The target is a bacterial CYTH domain-containing protein.

Target sequence: MLLPSQDRLGIFIACRSRVSRVRGHKEHMDATRLEAEVKIPVERNPLDGHVEPEVRLVKPRHFEENWVLDFEDERLRRSASLLRIRRVGERGTITFKGPPQAHPSLKVREEVETEVAHPLRALAIFERLGLRPIYRYQKYRTEYRVQLPSGAALSVTFDETPMGNFLELEGDERSIGEFLHRFHLEEKPLLRASYPTLYAEFCRAQGRPFGDMLFPETE

Starting minibinder: SRREREREERRIDAILEILRAILEDLEDRLRSGNLSSDEKRELRDQIDIVYDEIEFFEIRRFRIRRQ

The two are predicted to dock like this:
Amino acid sequence: MLLPSQDRLGIFIACRSRVSRVRGHKEHMDATRLEAEVKIPVERNPLDGHVEPEVRLVKPRHFEENWVLDFEDERLRRSASLLRIRRVGERGTITFKGPPQAHPSLKVREEVETEVAHPLRALAIFERLGLRPIYRYQKYRTEYRVQLPSGAALSVTFDETPMGNFLELEGDERSIGEFLHRFHLEEKPLLRASYPTLYAEFCRAQGRPFGDMLFPETE
Amino acid sequence: SRREREREERRIDAILEILRAILEDLEDRLRSGNLSSDEKRELRDQIDIVYDEIEFFEIRRFRIRRQ
């Protein structure tokens, strides 16, 4: 039983190409670009206290504030596109992601990103152009590069969110499995949903309405 | 108007109920245990798509509530 949203249905079918491995040939594309991305709920940072060469700190713990923007008619979301402003400290980035393109073996999305010195000014500029924040989320993020016994390397982040802590892993399925074994995480669920989707399920389980994923304000 | 927003919210609630029922069915099929690696990947891709749809309508409902 599928929903009747014609715009979203078309994009829905196109987005199903998030498979990690397909038998198709990709001679014009690098095979290492077929990577899985998964989230793992954790209680504490399992990488804390580990050192080089196994675990290299790439970016220290930092606070991210994110504004997802769209027009009143939701044209970006209806086309499976995303415009986001992210603030870290006083600096930020603007990210545009285009719709996933249909391909049996690849997850291909146009991505355009640039740094901005004044992310809140960028937000104000976009608002003058008719865009609005439609969703906000916050998290703390610590970024690592992990060297596995096989010789493979894996990008791992530790995320602290209002709903709890997660590792986010990006790599091939074998490297992810090796990481899970090395850090004793084989029994953990592997989550593929976005943070807003996970937060929607979290709010529903708590009997609360879905909303912005923000830490409680300190007074 | 307020009545129009309330009617749209009820539409979205019905859509989300259907999406969550679809999600549950897909997750049950993934857990069934008699699937090839290709079949598991296809189900996971479908689950990802359903999650994206849930996100879309949850955000839309949130925006309506803020108006």

All structures and binding outcomes here are computed predictions, untested by experiment.

## Positions 41 and 58

Binder Arg41 rests against target Arg21, and binder Glu58 against target Ala200 and Phe210. Would R41G/E58Q be predicted to bind less well than the starting design?

Prediction: Yes, far less well, and it is dropped. Gln58 keeps both contacts, but Gly41 has none, and binder Ile59 loses target Phe210 as the binder shifts. Glycine may weaken the helix, though neither substitution is tested alone.

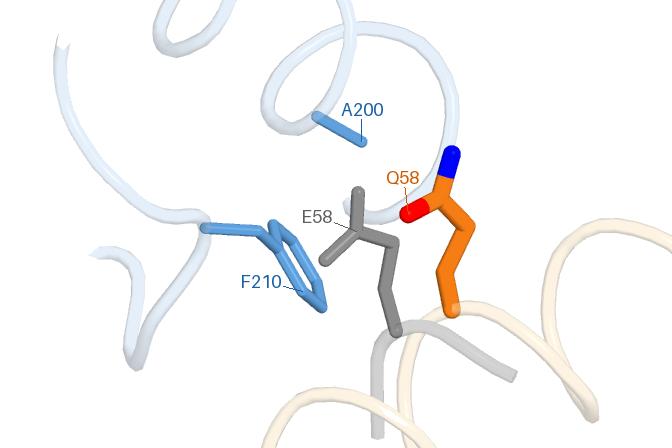
E58Q beside target Ala200 and Phe210, with the old side chain gray, the new one orange and target residues blue. Here and below, any dashes link polar atoms that lie close in one sampled model; a bond that most other predictions lack is treated as absent in the text.

## Position 17

Binder Glu17 has no steady target contact. True or false: E17D costs predicted binding.

Prediction: False; binding is retained. Asp17 makes no steady contact either, and the starting sequence remains the working design.

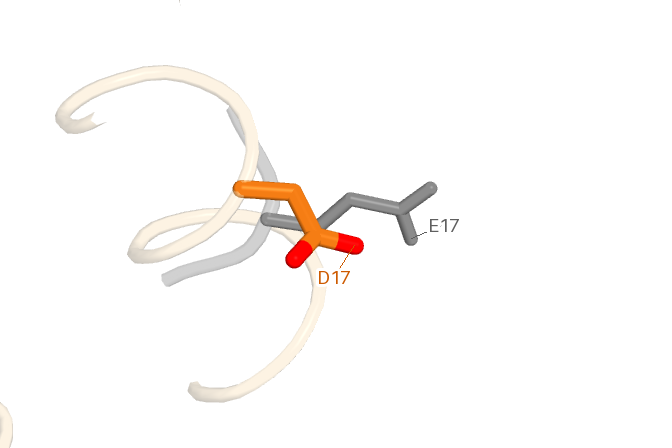
E17D, with no target residue near enough to draw.

## Positions 55 and 58

Binder Glu55 hydrogen-bonds to target Ser194 and touches Pro196; binder Glu58 meets target Ala200 and Phe210. Does E55I/E58Y make a better or a worse predicted binder?

Prediction: A much worse one, so it is discarded. Ile55 touches target Pro196 and Phe210, while Tyr58 keeps its predecessor's partners. Branched isoleucine may suit the helix poorly, or tyrosine may be too bulky; the contacts do not settle it.

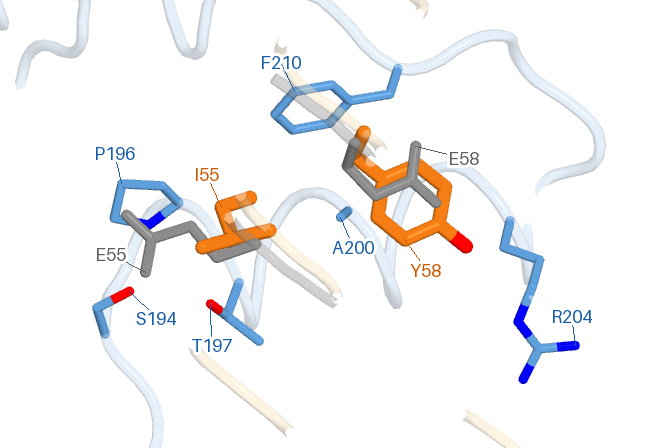
E55I/E58Y near target Ser194, Pro196, Ala200 and Phe210.

## Positions 51 and 55

Binder Tyr51 lies against target Ala193 and Thr197, with a backbone hydrogen bond to the latter; binder Glu55 bonds to target Ser194. Imagine Y51F/E55D: how would its predicted affinity compare?

Prediction: Far lower, and it is not kept. No reliable bound arrangement emerges. Perhaps the shorter aspartate holds its charge too near a nonpolar surface, but phenylalanine could share the blame.

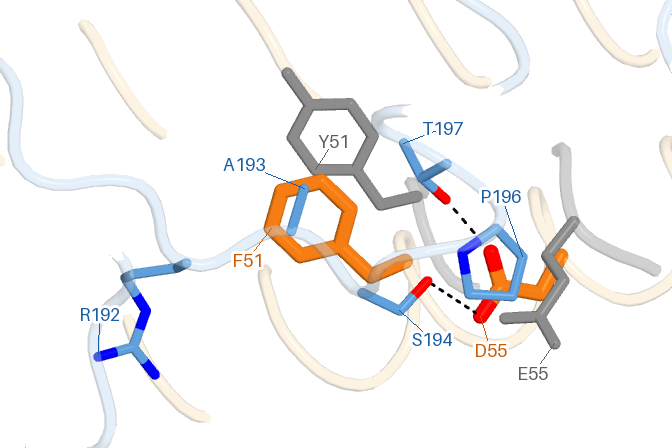
Y51F/E55D near target Ala193, Ser194, Pro196 and Thr197.

## Positions 51 and 55 again

Binder Tyr51 and Glu55 still contact target Ala193, Ser194, Pro196 and Thr197. Would Y51Q/E55L be expected to bind less well than the working design?

Prediction: No, better, and it becomes the working design. Gln51 touches target Thr197, and Leu55 meets Pro196 and Phe210. The binder shifts, its Glu53 and Arg66 forming salt bridges with target Arg77 and Asp212. Leucine plausibly fits this nonpolar patch and favors a helix, although the credit belongs to the pair.

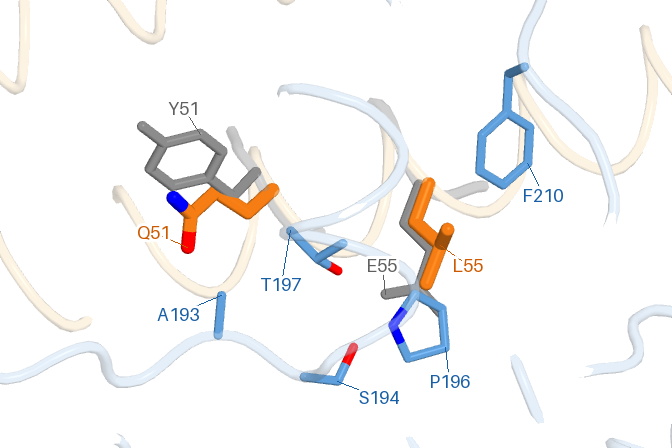
Y51Q/E55L near target Pro196, Thr197 and Phe210.

## Position 59

Binder Ile59 nestles against target Ile134, Tyr135 and Phe210. True or false: I59R costs predicted binding.

Prediction: True, a great deal, so isoleucine stays. The variant has no dependable placement on the target, probably because a long, charged side chain suits this hydrophobic cluster poorly.

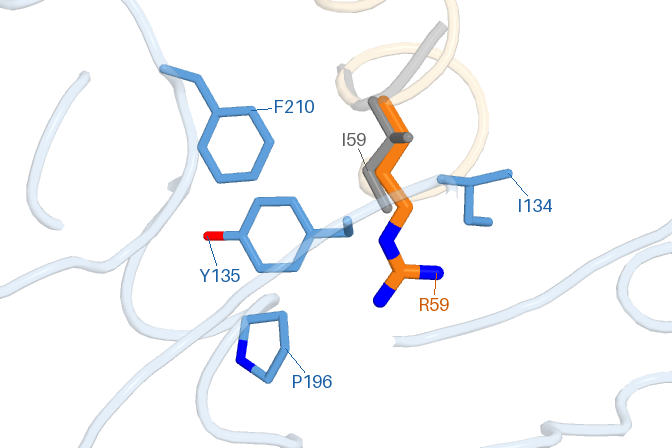
I59R laid onto the earlier design's pose, near target Ile134, Tyr135 and Phe210.

## Position 20

Binder Arg20 lies against target Arg204, positive beside positive. Does R20Y make a better or a worse predicted binder?

Prediction: A better one, and it is carried forward. Tyr20 keeps the contact, and with a shift in position binder Gln51 hydrogen-bonds to target Glu201. The neutral ring likely removes repulsion while offering arginine a flat surface.

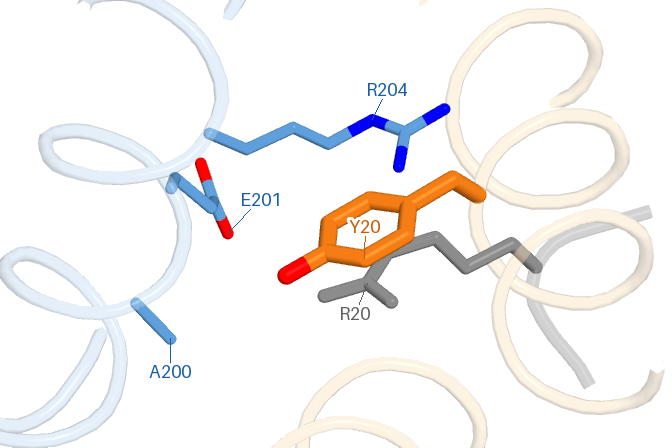
R20Y near target Ala200, Glu201 and Arg204.

## Position 48

Binder Asp48 forms salt bridges with target Lys107 and Arg192. With D48E alone, how would predicted affinity compare?

Prediction: Roughly unchanged, so aspartate stays. Glu48 pairs only with target Lys107, suggesting that the second bridge is dispensable.

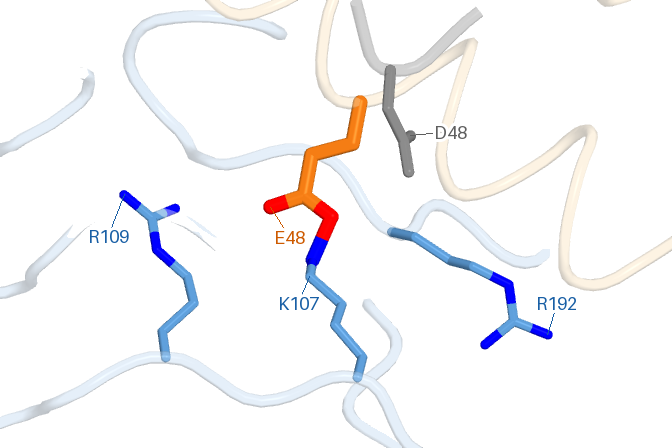
D48E near target Lys107 and Arg192.

## Position 20 again

Binder Tyr20 touches target Arg204. Would Y20W be predicted to bind less well than the working design?

Prediction: No, better, and Trp20 joins the working design. It spans target Ala200, Glu201 and Arg204, so the larger ring probably helps by covering more of that helix.

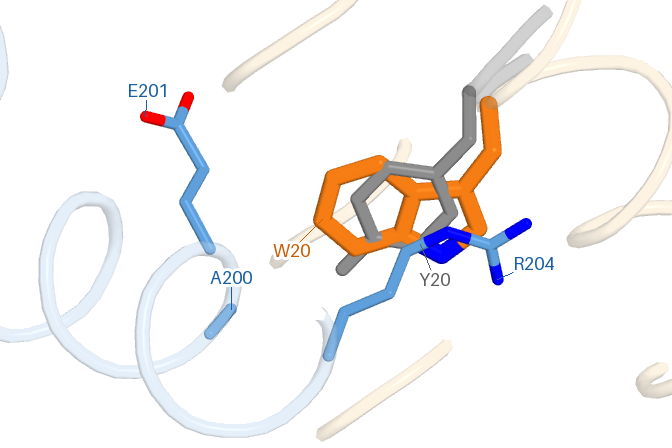
Y20W near target Ala200, Glu201 and Arg204.

## Positions 57 and 66

Binder Phe57 has no steady target contact, while binder Arg66 forms a salt bridge with target Asp212. True or false: F57W/R66K costs predicted binding.

Prediction: False; binding holds level, and the working design stands. Trp57 finds no steady partner and Lys66 only grazes target Asp212, so that bridge seems to add little.

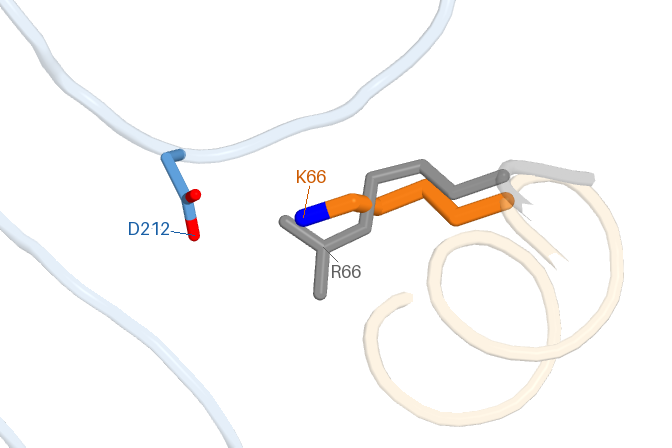
R66K beside target Asp212.

## Positions 56 and 60

Binder Phe56 leans on target Glu74 and Arg77, and binder Arg60 forms a salt bridge with that glutamate. Does F56Q/R60P make a better or a worse predicted binder?

Prediction: A worse one, and it is set aside. Gln56 scarcely reaches target Arg77, which Pro60 now touches, and binder Arg63 takes over the salt bridge. Proline disrupts helical hydrogen bonding, making it a plausible but unproven cause.

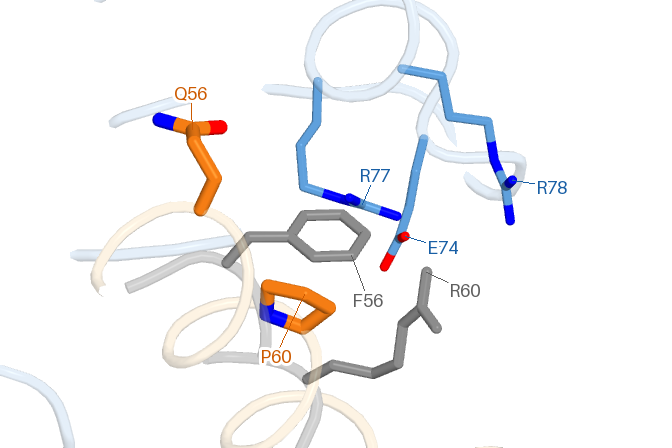
F56Q/R60P near target Glu74, Arg77 and Arg78.

## Positions 44 and 56

Binder Arg44 sits near the like-charged target Arg192; binder Phe56 touches target Glu74 and Arg77. Imagine R44Q/F56D: how would its predicted affinity compare?

Prediction: It is comparable, and is not adopted. Gln44 rests on target Arg192 and Asp56 on Arg77. Unless the effects cancel, position 56 needs no ring, which adds to the suspicion of proline in the previous variant.

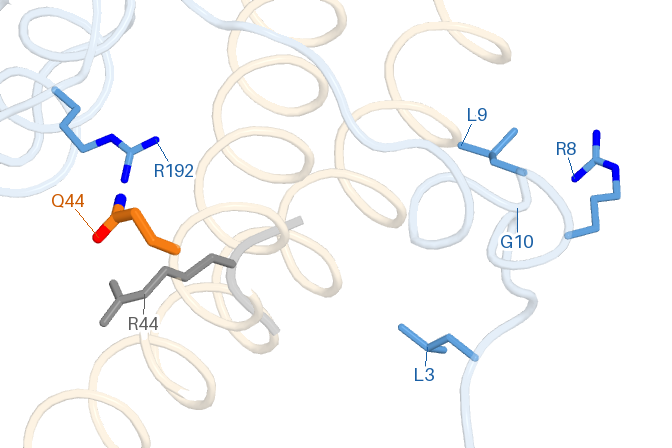
R44Q near target Arg8 and Arg192.

## Position 62

Binder Phe62 covers target Phe210, Gly211 and Asp212. Would F62Y be expected to bind less well than the working design?

Prediction: No, about as well, and phenylalanine stays. Tyr62 keeps those contacts and adds a hydrogen bond to target Asp212, which may merely replace one with water.

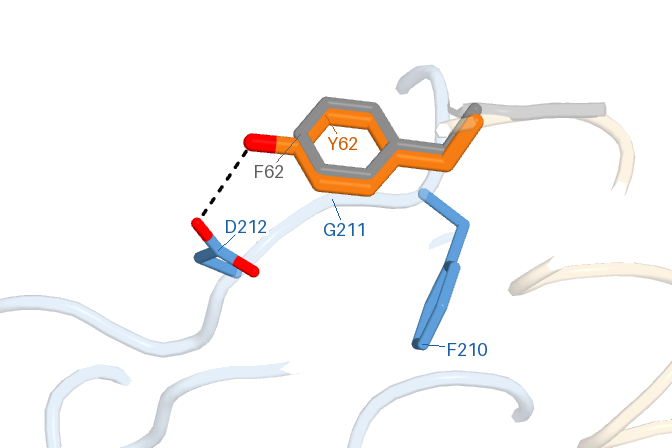
F62Y near target Phe210, Gly211 and Asp212.

## Positions 20 and 55

Binder Trp20 spans target Ala200, Glu201 and Arg204; binder Leu55 meets target Pro196 and Phe210. True or false: W20Y/L55F costs predicted binding.

Prediction: True, and heavily, so neither is kept. Tyr20 loses target Ala200, while Phe55 adds Tyr135 and Thr197 and the binder shifts. Tyrosine has already fared worse than tryptophan at 20; phenylalanine may add to the loss by crowding its site.

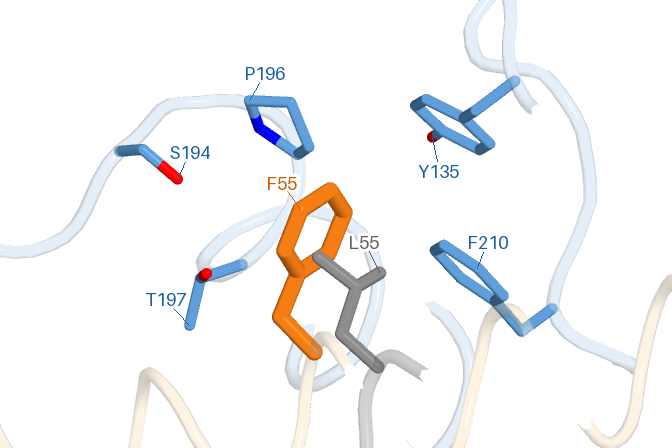
L55F near target Tyr135, Pro196, Thr197 and Phe210.

## Position 49

Binder Ile49 has no steady target contact in the working design. Does I49D make a better or a worse predicted binder?

Prediction: Neither, and isoleucine stays. Asp49 also lacks a steady partner, which probably explains why so different a side chain is tolerated.

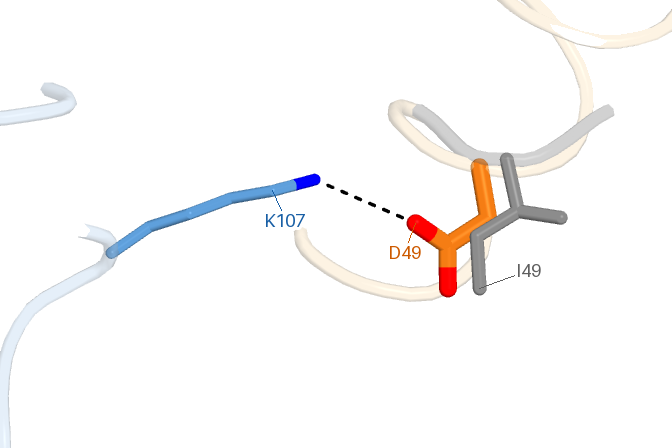
I49D with target Lys107 nearby.

## Position 44

Binder Arg44 remains close to the positive target Arg192. With R44Y alone, how would predicted affinity compare?

Prediction: Roughly unchanged, so arginine stays. Tyr44 lies against target Arg192 and makes a backbone hydrogen bond with it, but binder Asp45 loses its salt bridge there. Gain and loss may cancel.

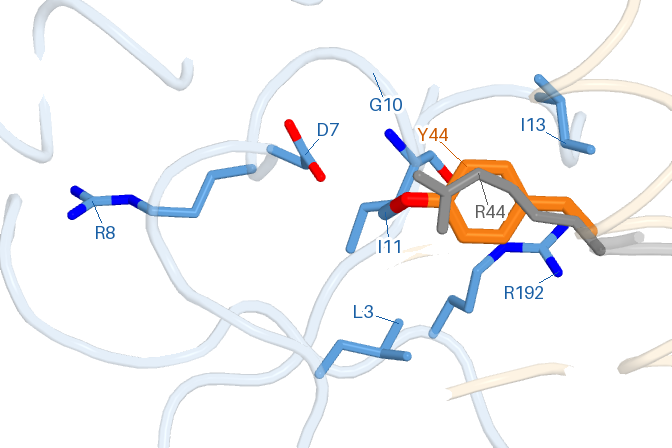
R44Y near target Asp7, Arg8 and Arg192.

## Position 60

Binder Arg60 forms a salt bridge with target Glu74. Would R60K be predicted to bind less well than the working design?

Prediction: No, about as well, and it is not adopted. Lys60 preserves the bridge despite a shift in position, so either positive side chain appears to serve.

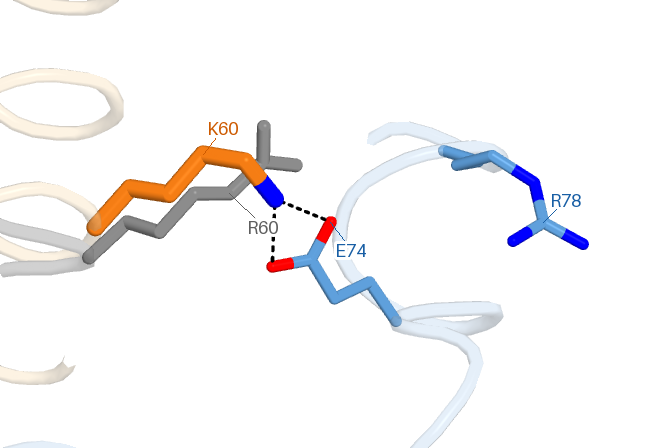
R60K near target Glu74 and Arg78.

## Position 59 again

Binder Ile59 sits against target Ile134, Tyr135 and Phe210. True or false: I59H costs predicted binding.

Prediction: True, by a wide margin, and isoleucine stays. His59 trades target Ile134 for Arg77, and binder Phe56 loses both its contacts as the binder moves. Like arginine, histidine is probably too polar for this cluster.

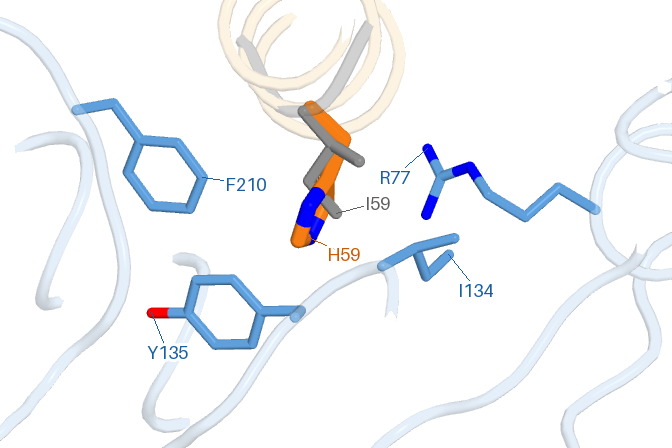
I59H near target Arg77, Ile134, Tyr135 and Phe210, with the old binder laid onto the new pose.

## What the target favors

The best design carries R20W/Y51Q/E55L and is predicted, with a confidently modelled interface, to bind far better than the start.

Final sequence: SRREREREERRIDAILEILWAILEDLEDRLRSGNLSSDEKRELRDQIDIVQDEILFFEIRRFRIRRQ

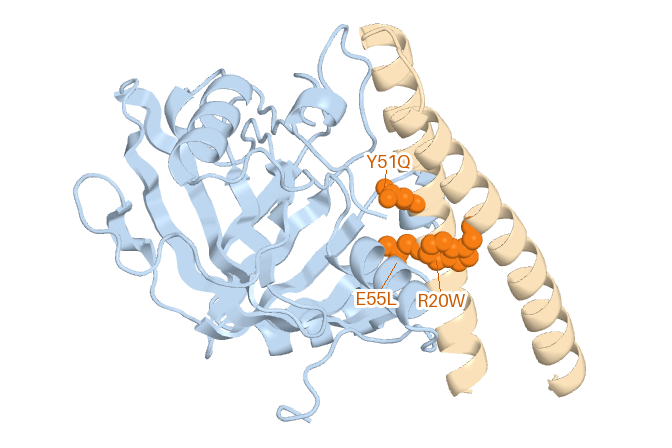
The final complex, target pale blue and binder pale orange, with side chains that differ from the start as orange spheres.

The predictions favor a nonpolar core on the binder's second helix: Ile59 against target Ile134, Tyr135 and Phe210, Leu55 against Pro196 and Phe210, and phenylalanine or tyrosine at 62. Leu55 comes paired with Gln51, which reaches target Thr197 and Glu201. On the first helix, position 20 favors a large aromatic against target Arg204, with tryptophan ahead of tyrosine and tyrosine ahead of arginine.

The edges are more forgiving: either acid serves at binder position 48, and arginine or lysine at 60, while 17, 44 and 49 tolerate the changes tried.

The clearest thing to avoid is a polar or charged residue at 59. Gly41, Pro60, Gln or Tyr at 58, and Asp, Ile or Phe at 55 also warrant caution, though each fares poorly only as part of a pair.